The target is a bacterial PIN domain-containing protein.

Target sequence: MPSSRLLLDTNVLLASLLSPDRLPKTTQTILTDPNHTILFSAVSLWEIAIKSSLRRPDFDFEPQDIYQLAQETGFTELPMESIHTFLLASLPWHHKDPFDRLLVAQAVTLPSRLLTTDAALVPYSPLVDCIAWES

Starting minibinder sequence: QRFTEKEIKRKLYEIMKDNPGLDPEHISLIMMGLNEYGFNLKEYEELVEFLKKTKGKPTVKELKEFVEEIVKRKEAQ

The two are predicted to dock like this:
Amino acid sequence: MPSSRLLLDTNVLLASLLSPDRLPKTTQTILTDPNHTILFSAVSLWEIAIKSSLRRPDFDFEPQDIYQLAQETGFTELPMESIHTFLLASLPWHHKDPFDRLLVAQAVTLPSRLLTTDAALVPYSPLVDCIAWES
Amino acid sequence: QRFTEKEIKRKLYEIMKDNPGLDPEHISLIMMGLNEYGFNLKEYEELVEFLKKTKGKPTVKELKEFVEEIVKRKEAQ
Repeated sequence: MPSSRLLLDTNVLLASLLSPDRLPKTTQTILTDPNHTILFSAVSLWEIAIKSSLRRPDFDFEPQDIYQLAQETGFTELPMESIHTFLLASLPWHHKDPFDRLLVAQAVTLPSRLLTTDAALVPYSPLVDCIAWES
Repeated sequence: QRFTEKEIKRKLYEIMKDNPGLDPEHISLIMMGLNEYGFNLKEYEELVEFLKKTKGKPTVKELKEFVEEIVKRKEAQ
């Protein structure tokens, strides 16, 4: 049974790279376990690029810097492929964020677990693991 | 012999076209078979026949058990 692939949503990706103490200790352990392949999506880099281009004062991340740091950390890039879009039209509208919906679709299609802090994604699939931020 | 990524994409498209009621749990199980466990043409045809027999509306449990049975046969070779 495949148990090793874990796709990060954008917020978990950023936290894992920049502020890992914000994640539960169990999550930190999983992210450093060599038996897990930790995936980050080109979709997350796209979301980061859009948010960076809007020049929000609380968002100063460039996609190329996040990519480089993820590579240095040992995370594996998941490219965007057309097959990842096939189920999007049929996904229920539990959540309207297009980046998050596509991340769910990628996880379902691989398949892979999806690690998120957004409980609104849980109804899409049992592959969605919702975690809380560390207090 | 496992399918290429291009062939898997086409087969998923055809399954979804013929069975529009499948939900994400169904799709994940189908892709576990096609992609992770590498169903060959015979196993794919069994999957298509199973979906026809259940009128494109199997329970998630029924589909899971079906996929697991094929996987057991593959691992017994």

All structures and changes in binding described here are computed predictions, not measurements.

## Trial 1: S28->Q

What happens when S28, in helix 2 of the binder, becomes glutamine?

S28->Q is predicted to weaken binding, so the starting design remains the current lead. Serine hydrogen-bonds to the backbone of target V108, and glutamine may be too long to do the same. The variant cannot be placed reliably, so its contacts are unknown.

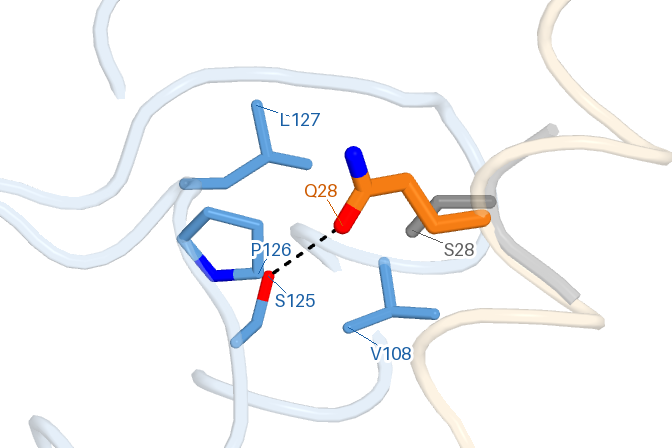
S28->Q near target V108, S125, P126 and L127, with the old side chain gray, the new one orange and target residues blue. In every panel, a dashed line is a polar contact in that particular model; some don't hold up in repeat predictions, and the text doesn't count them.

## Trial 2: Y37->L

How does leucine compare with the binder's Y37, in helix 2?

Y37->L underperforms in silico. Tyrosine only grazes target M1 and P2, and the variant's position on the target is uncertain, so the contacts do not explain the loss.

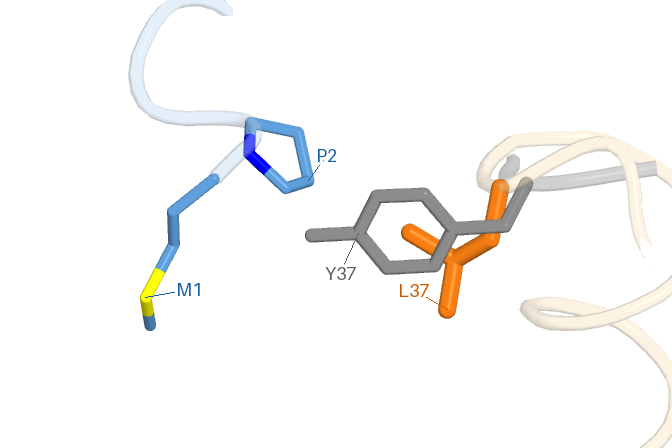
Y37->L, laid onto the earlier design's pose, beside target M1 and P2.

## Trial 3: I27->L

What if the binder's I27, in helix 2, becomes its isomer leucine?

I27->L is predicted to destabilize the complex greatly. Isoleucine nestles against target L87 and V108, whereas leucine yields no dependable arrangement. Both are hydrophobic, which suggests that this patch is sensitive to where the side chain branches.

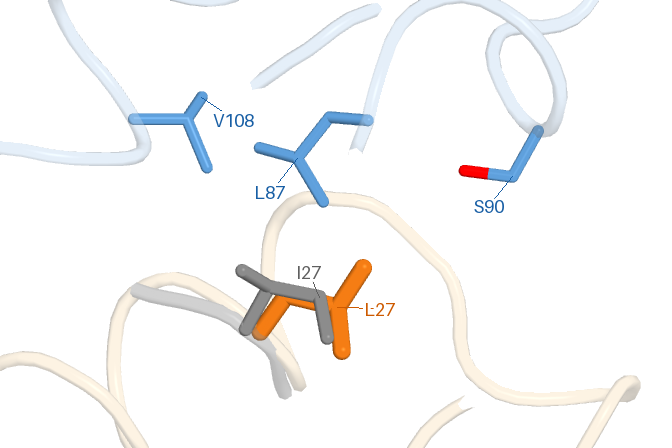
I27->L with target L87, S90 and V108.

## Trial 4: M32->W

What does tryptophan do in place of the binder's M32, in helix 2?

M32->W is predicted to strengthen binding and joins the current lead. Methionine rests against target P111; tryptophan keeps that contact and also reaches target M1. Its broad ring plausibly covers more nonpolar surface.

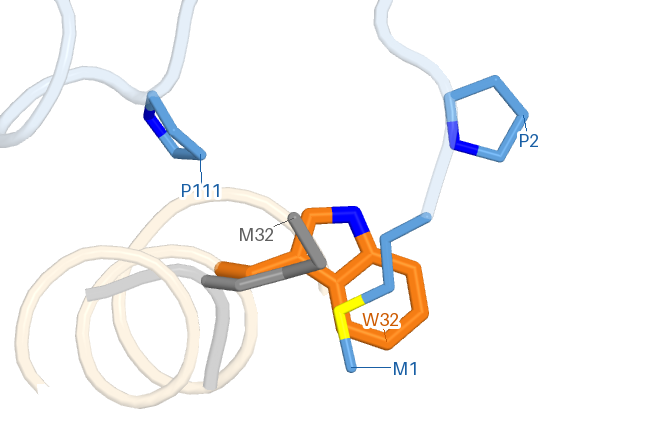
M32->W beside target M1, P2 and P111.

## Trial 5: E36->D

What follows from shortening the binder's acidic E36, in helix 2?

E36->D outperforms the current lead in silico and is carried forward. Both acids form a salt bridge with target R5, so the contacts alone do not explain the gain. Aspartate, with fewer rotatable bonds, may give up less freedom when it pairs.

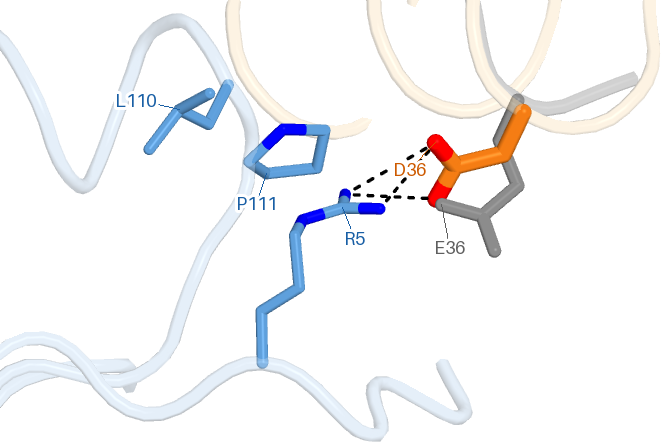
E36->D with target R5, L110 and P111.

## Trial 6: L29->Y

How does the binder respond to tyrosine at L29, in helix 2?

L29->Y is predicted to be very harmful. Leucine merely brushes target M1, and the variant has no trustworthy placement. The larger ring may be hard to accommodate, but so light a contact leaves the cause unclear.

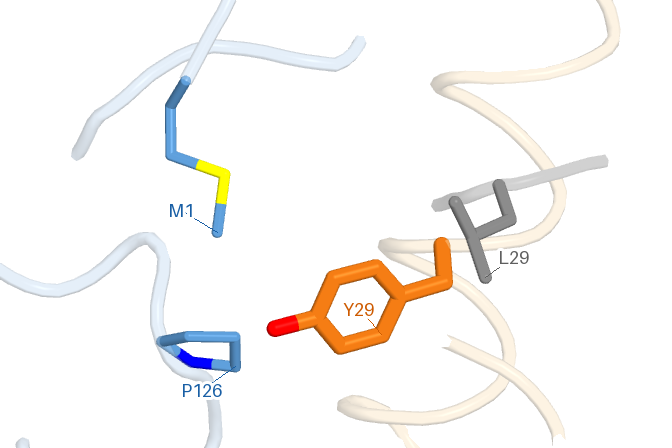
L29->Y near target M1 and P126.

## Trial 7: L12->I

What happens when L12, in the binder's helix 1, becomes isoleucine?

L12->I is predicted to weaken binding. Either side chain lies against target I83 and F86, so no lost contact accounts for it. Branching next to the backbone may suit the helix or this hydrophobic patch less well.

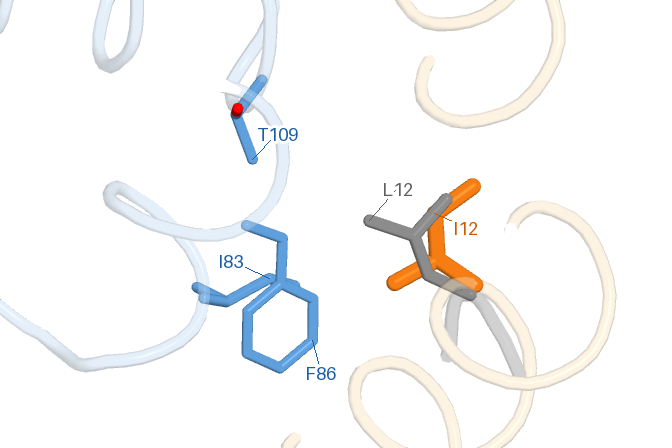
L12->I with target I83, F86 and T109.

## Trial 8: N35->H

How does histidine compare with the binder's N35, in helix 2?

N35->H is predicted to be harmless but brings no gain, so asparagine stays. Its hydrogen bond to the backbone of target L110 gives way to a glancing contact from histidine, suggesting that this bond alone contributes little.

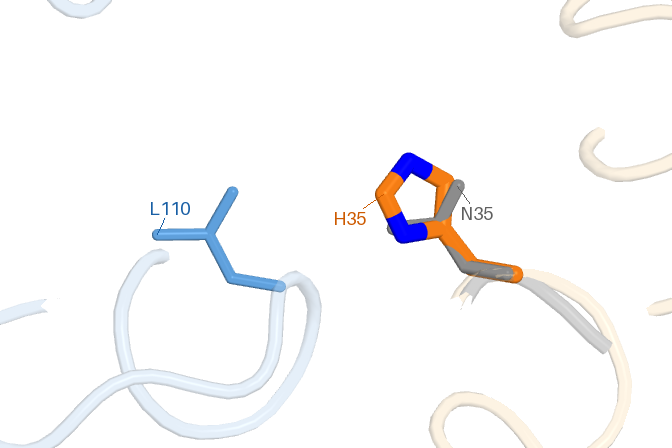
N35->H beside target L110.

## Trial 9: M31->S

What if serine replaces the binder's M31, in helix 2?

M31->S is predicted to weaken binding sharply. Methionine leans on target T109, while serine hydrogen-bonds to the backbone of target T109 and L110 and touches P111. Elsewhere, binder K9 gains a salt bridge with target E81 but loses its hydrogen bond to S82, and binder K9 and L12 both part from target F86. The new polar contacts apparently cannot repay the lost packing.

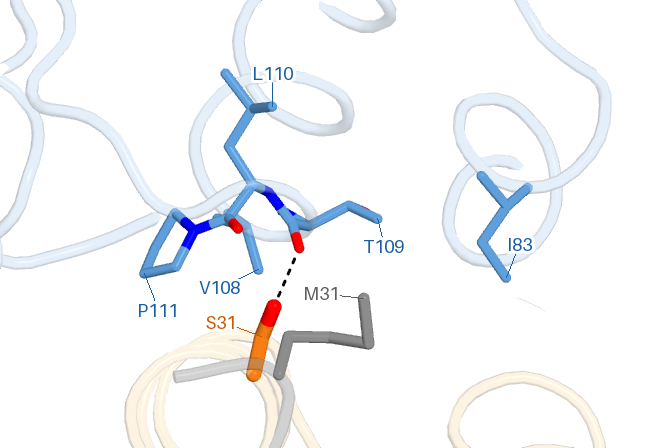
M31->S among target I83, V108, T109, L110 and P111.

## Trial 10: K9->N

What does asparagine do in place of the binder's K9, in helix 1?

K9->N underperforms by a wide margin in silico. Lysine hydrogen-bonds to target S82 while lying along I83 and F86. Asparagine is probably too short for both jobs, though the variant's structure is too uncertain to confirm this.

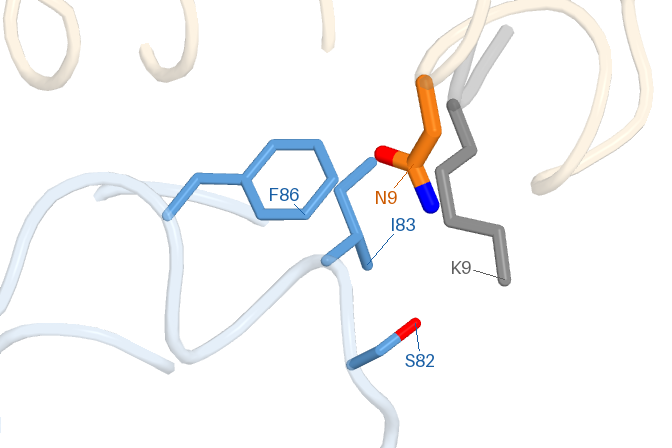
K9->N, laid onto the earlier design's pose, with target S82, I83 and F86.

## Trial 11: D36->K

What comes of reversing the charge at binder position 36?

D36->K is predicted to destabilize the complex severely. The salt bridge with target R5 is replaced by neighboring positive charges, which likely repel. Binder S28 also trades its hydrogen bond to target V108 for simple packing, and binder W32 loses a contact with target P2.

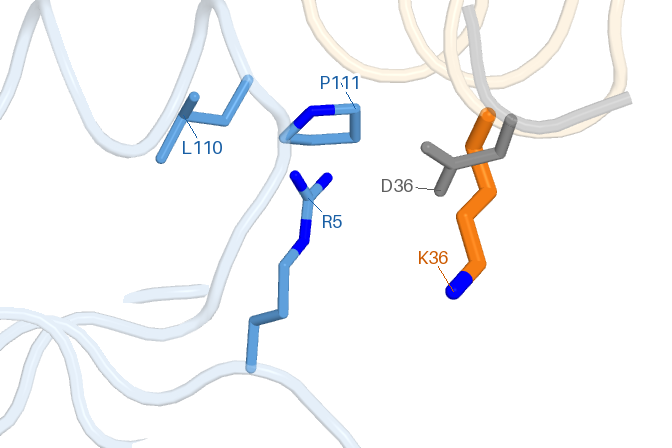
D36->K near target R5, L110 and P111.

## Trial 12: L12->F

How does an aromatic ring fare at binder position 12?

L12->F is predicted to be harmful. Phenylalanine retains leucine's contacts with target I83 and F86 and adds T109, but the binder shifts. Its K9 loses the hydrogen bond to target S82 and the contact with F86, and its W32 leaves target P111. The extra bulk seems to cost more across the interface than it gains locally.

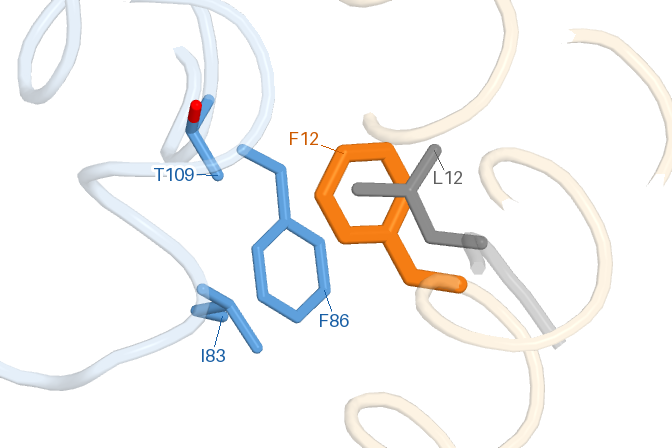
L12->F with target I83, F86 and T109.

## Trial 13: P24->V

What happens when the binder's P24, in helix 2, becomes valine?

P24->V is predicted to weaken binding greatly. Valine meets target V108 as proline does, but binder I27 loses its own contact with that residue. Proline's rigid ring may set the local geometry that holds I27 in place.

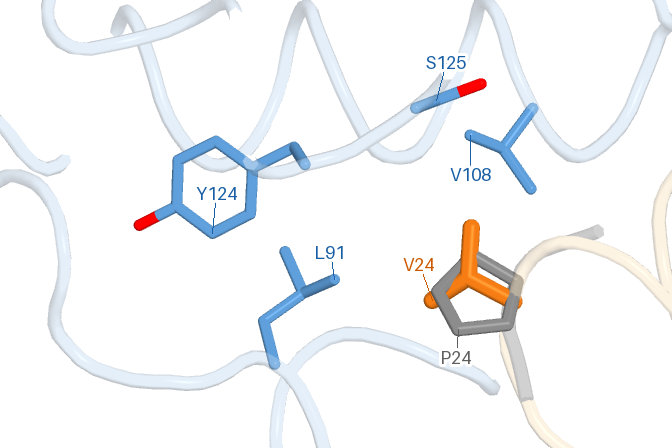
P24->V near target L91, V108, Y124 and S125.

## Trial 14: N35->R

What does arginine do at binder position 35?

N35->R is predicted to stabilize the complex, and the substitution enters the current lead. Asparagine hydrogen-bonds to the backbone of target L110; arginine bonds to the backbone of both T109 and L110 and also lies against L110. Its length and donor-rich tip probably suit these backbone carbonyls better than asparagine or histidine can.

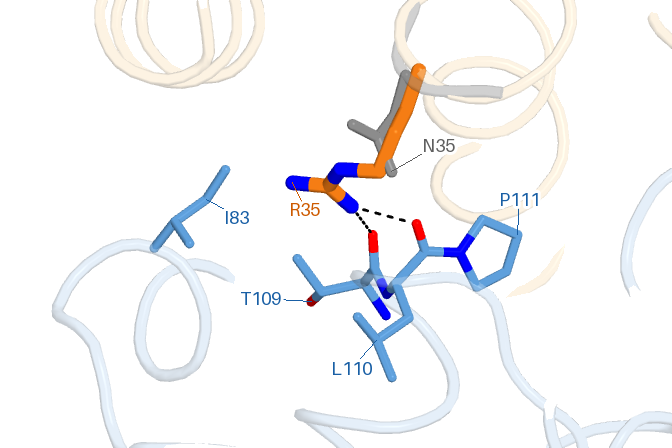
N35->R with target I83, T109, L110 and P111.

## Trial 15: D36->V

What if binder position 36 is made nonpolar?

In silico, D36->V underperforms heavily. Valine only skims target R5 and P111, and binder S28 again swaps its hydrogen bond to target V108 for packing. Since valine is uncharged, losing the salt bridge with R5 appears costly even without repulsion.

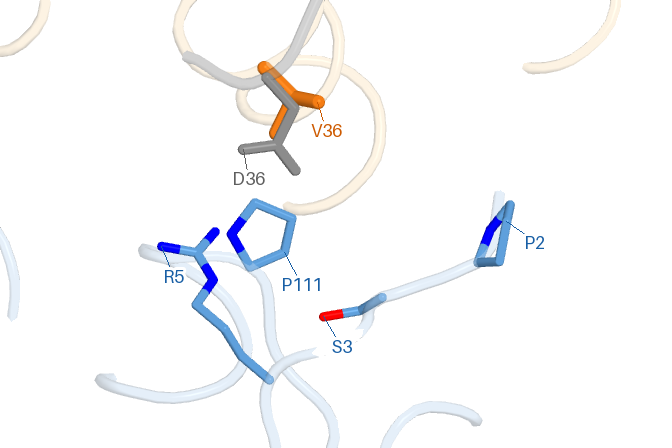
D36->V beside target P2, S3, R5 and P111.

## Trial 16: W32->M

How does the current lead respond when its position 32 returns to methionine?

W32->M is predicted to leave binding about the same, and tryptophan stays. Both residues contact target P111, with tryptophan also meeting target M1 and methionine now meeting P2. Tryptophan's earlier advantage may therefore depend on the surrounding binder sequence, which now includes R35 and D36.

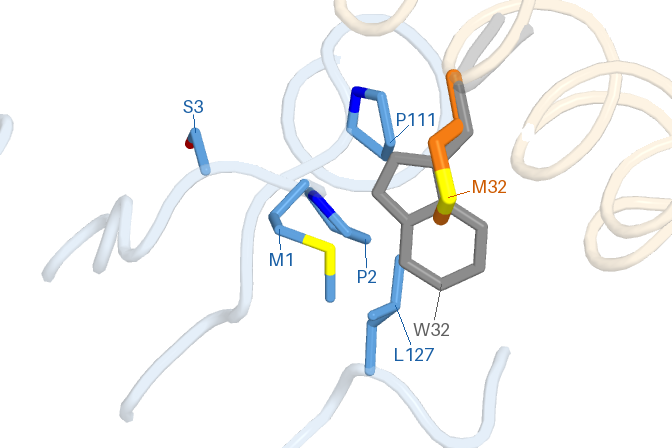
W32->M among target M1, P2, S3, P111 and L127.

## Trial 17: D36->E

What happens when binder position 36 returns to glutamate?

D36->E is predicted to weaken binding. The salt bridge with target R5 persists, so the difference presumably lies in its geometry or flexibility. This agrees with trial 5, where the shorter acid is also favored.

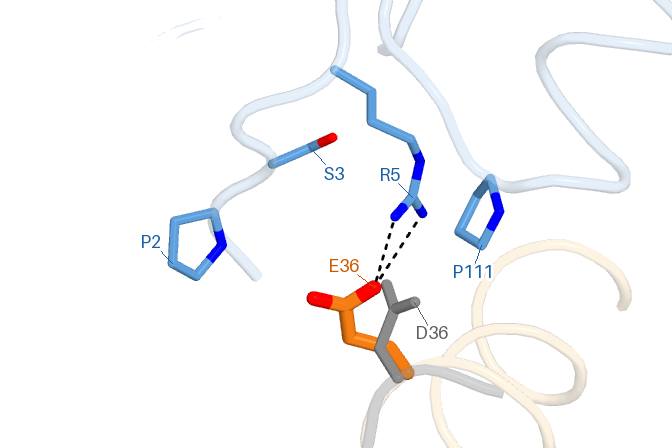
D36->E with target P2, S3, R5 and P111.

## Trial 18: M31->L

How does leucine compare with the binder's M31?

M31->L is predicted to destabilize the complex. Leucine keeps the contact with target T109, and binder L29 settles against target M1, but binder Y13 loses target F86. As serine here also disturbs contacts with F86, methionine's long, unbranched chain may help seat helix 1.

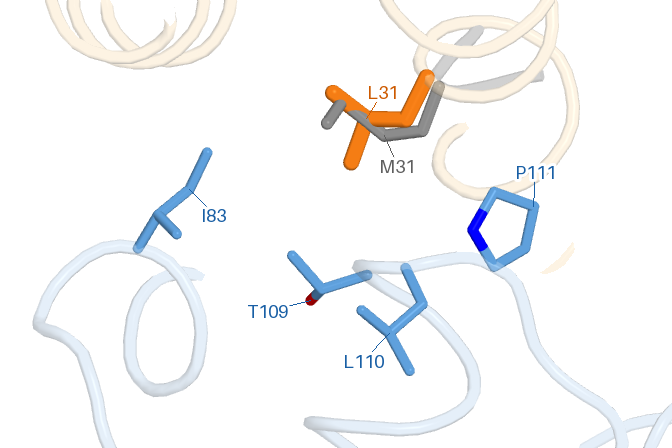
M31->L near target I83, T109, L110 and P111.

## The best design and what the target wants

The best design is that of trial 14, which carries M32->W, N35->R and E36->D. It far outperforms the starting design in silico, and its interface is predicted with confidence.

Final sequence: QRFTEKEIKRKLYEIMKDNPGLDPEHISLIMWGLRDYGFNLKEYEELVEFLKKTKGKPTVKELKEFVEEIVKRKEAQ

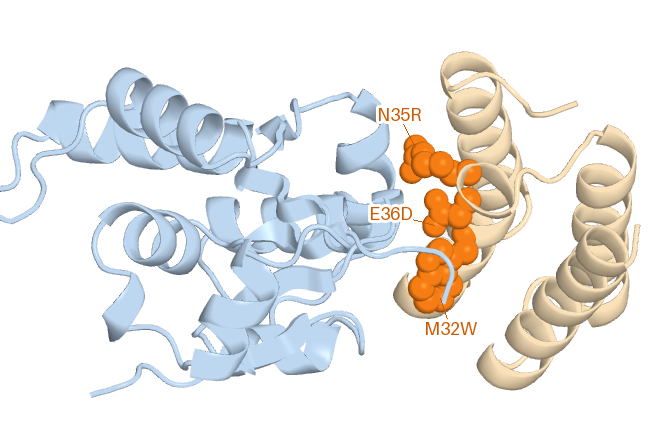
The whole final complex, with the target pale blue, the binder pale orange and side chains that differ from the start as orange spheres.

On binder helix 1, the predictions favor covering the target's hydrophobic I83, F86 and L87 with K9, L12, Y13 and M16. Position 9 does better with a long chain that can also hydrogen-bond to target S82, and position 12 with leucine than with isoleucine or phenylalanine.

On helix 2, they favor a close fit to the target stretch from V108 to P111: rigid proline at 24, isoleucine at 27, a small hydrogen-bonding serine at 28, and flexible methionine at 31. Position 32 accepts tryptophan or methionine in the final design. Arginine at 35 reaches the backbone of target T109 and L110, and position 36 calls for an acid, preferably aspartate, opposite target R5.

The predictions most strongly disfavor a positive or nonpolar residue at binder position 36, short polar residues at 9 or 31, valine at 24, leucine at 27 and tyrosine at 29. They also favor keeping Y37 over leucine, despite its light contact. A substitution that adds contacts locally can still fare worse when contacts elsewhere are lost.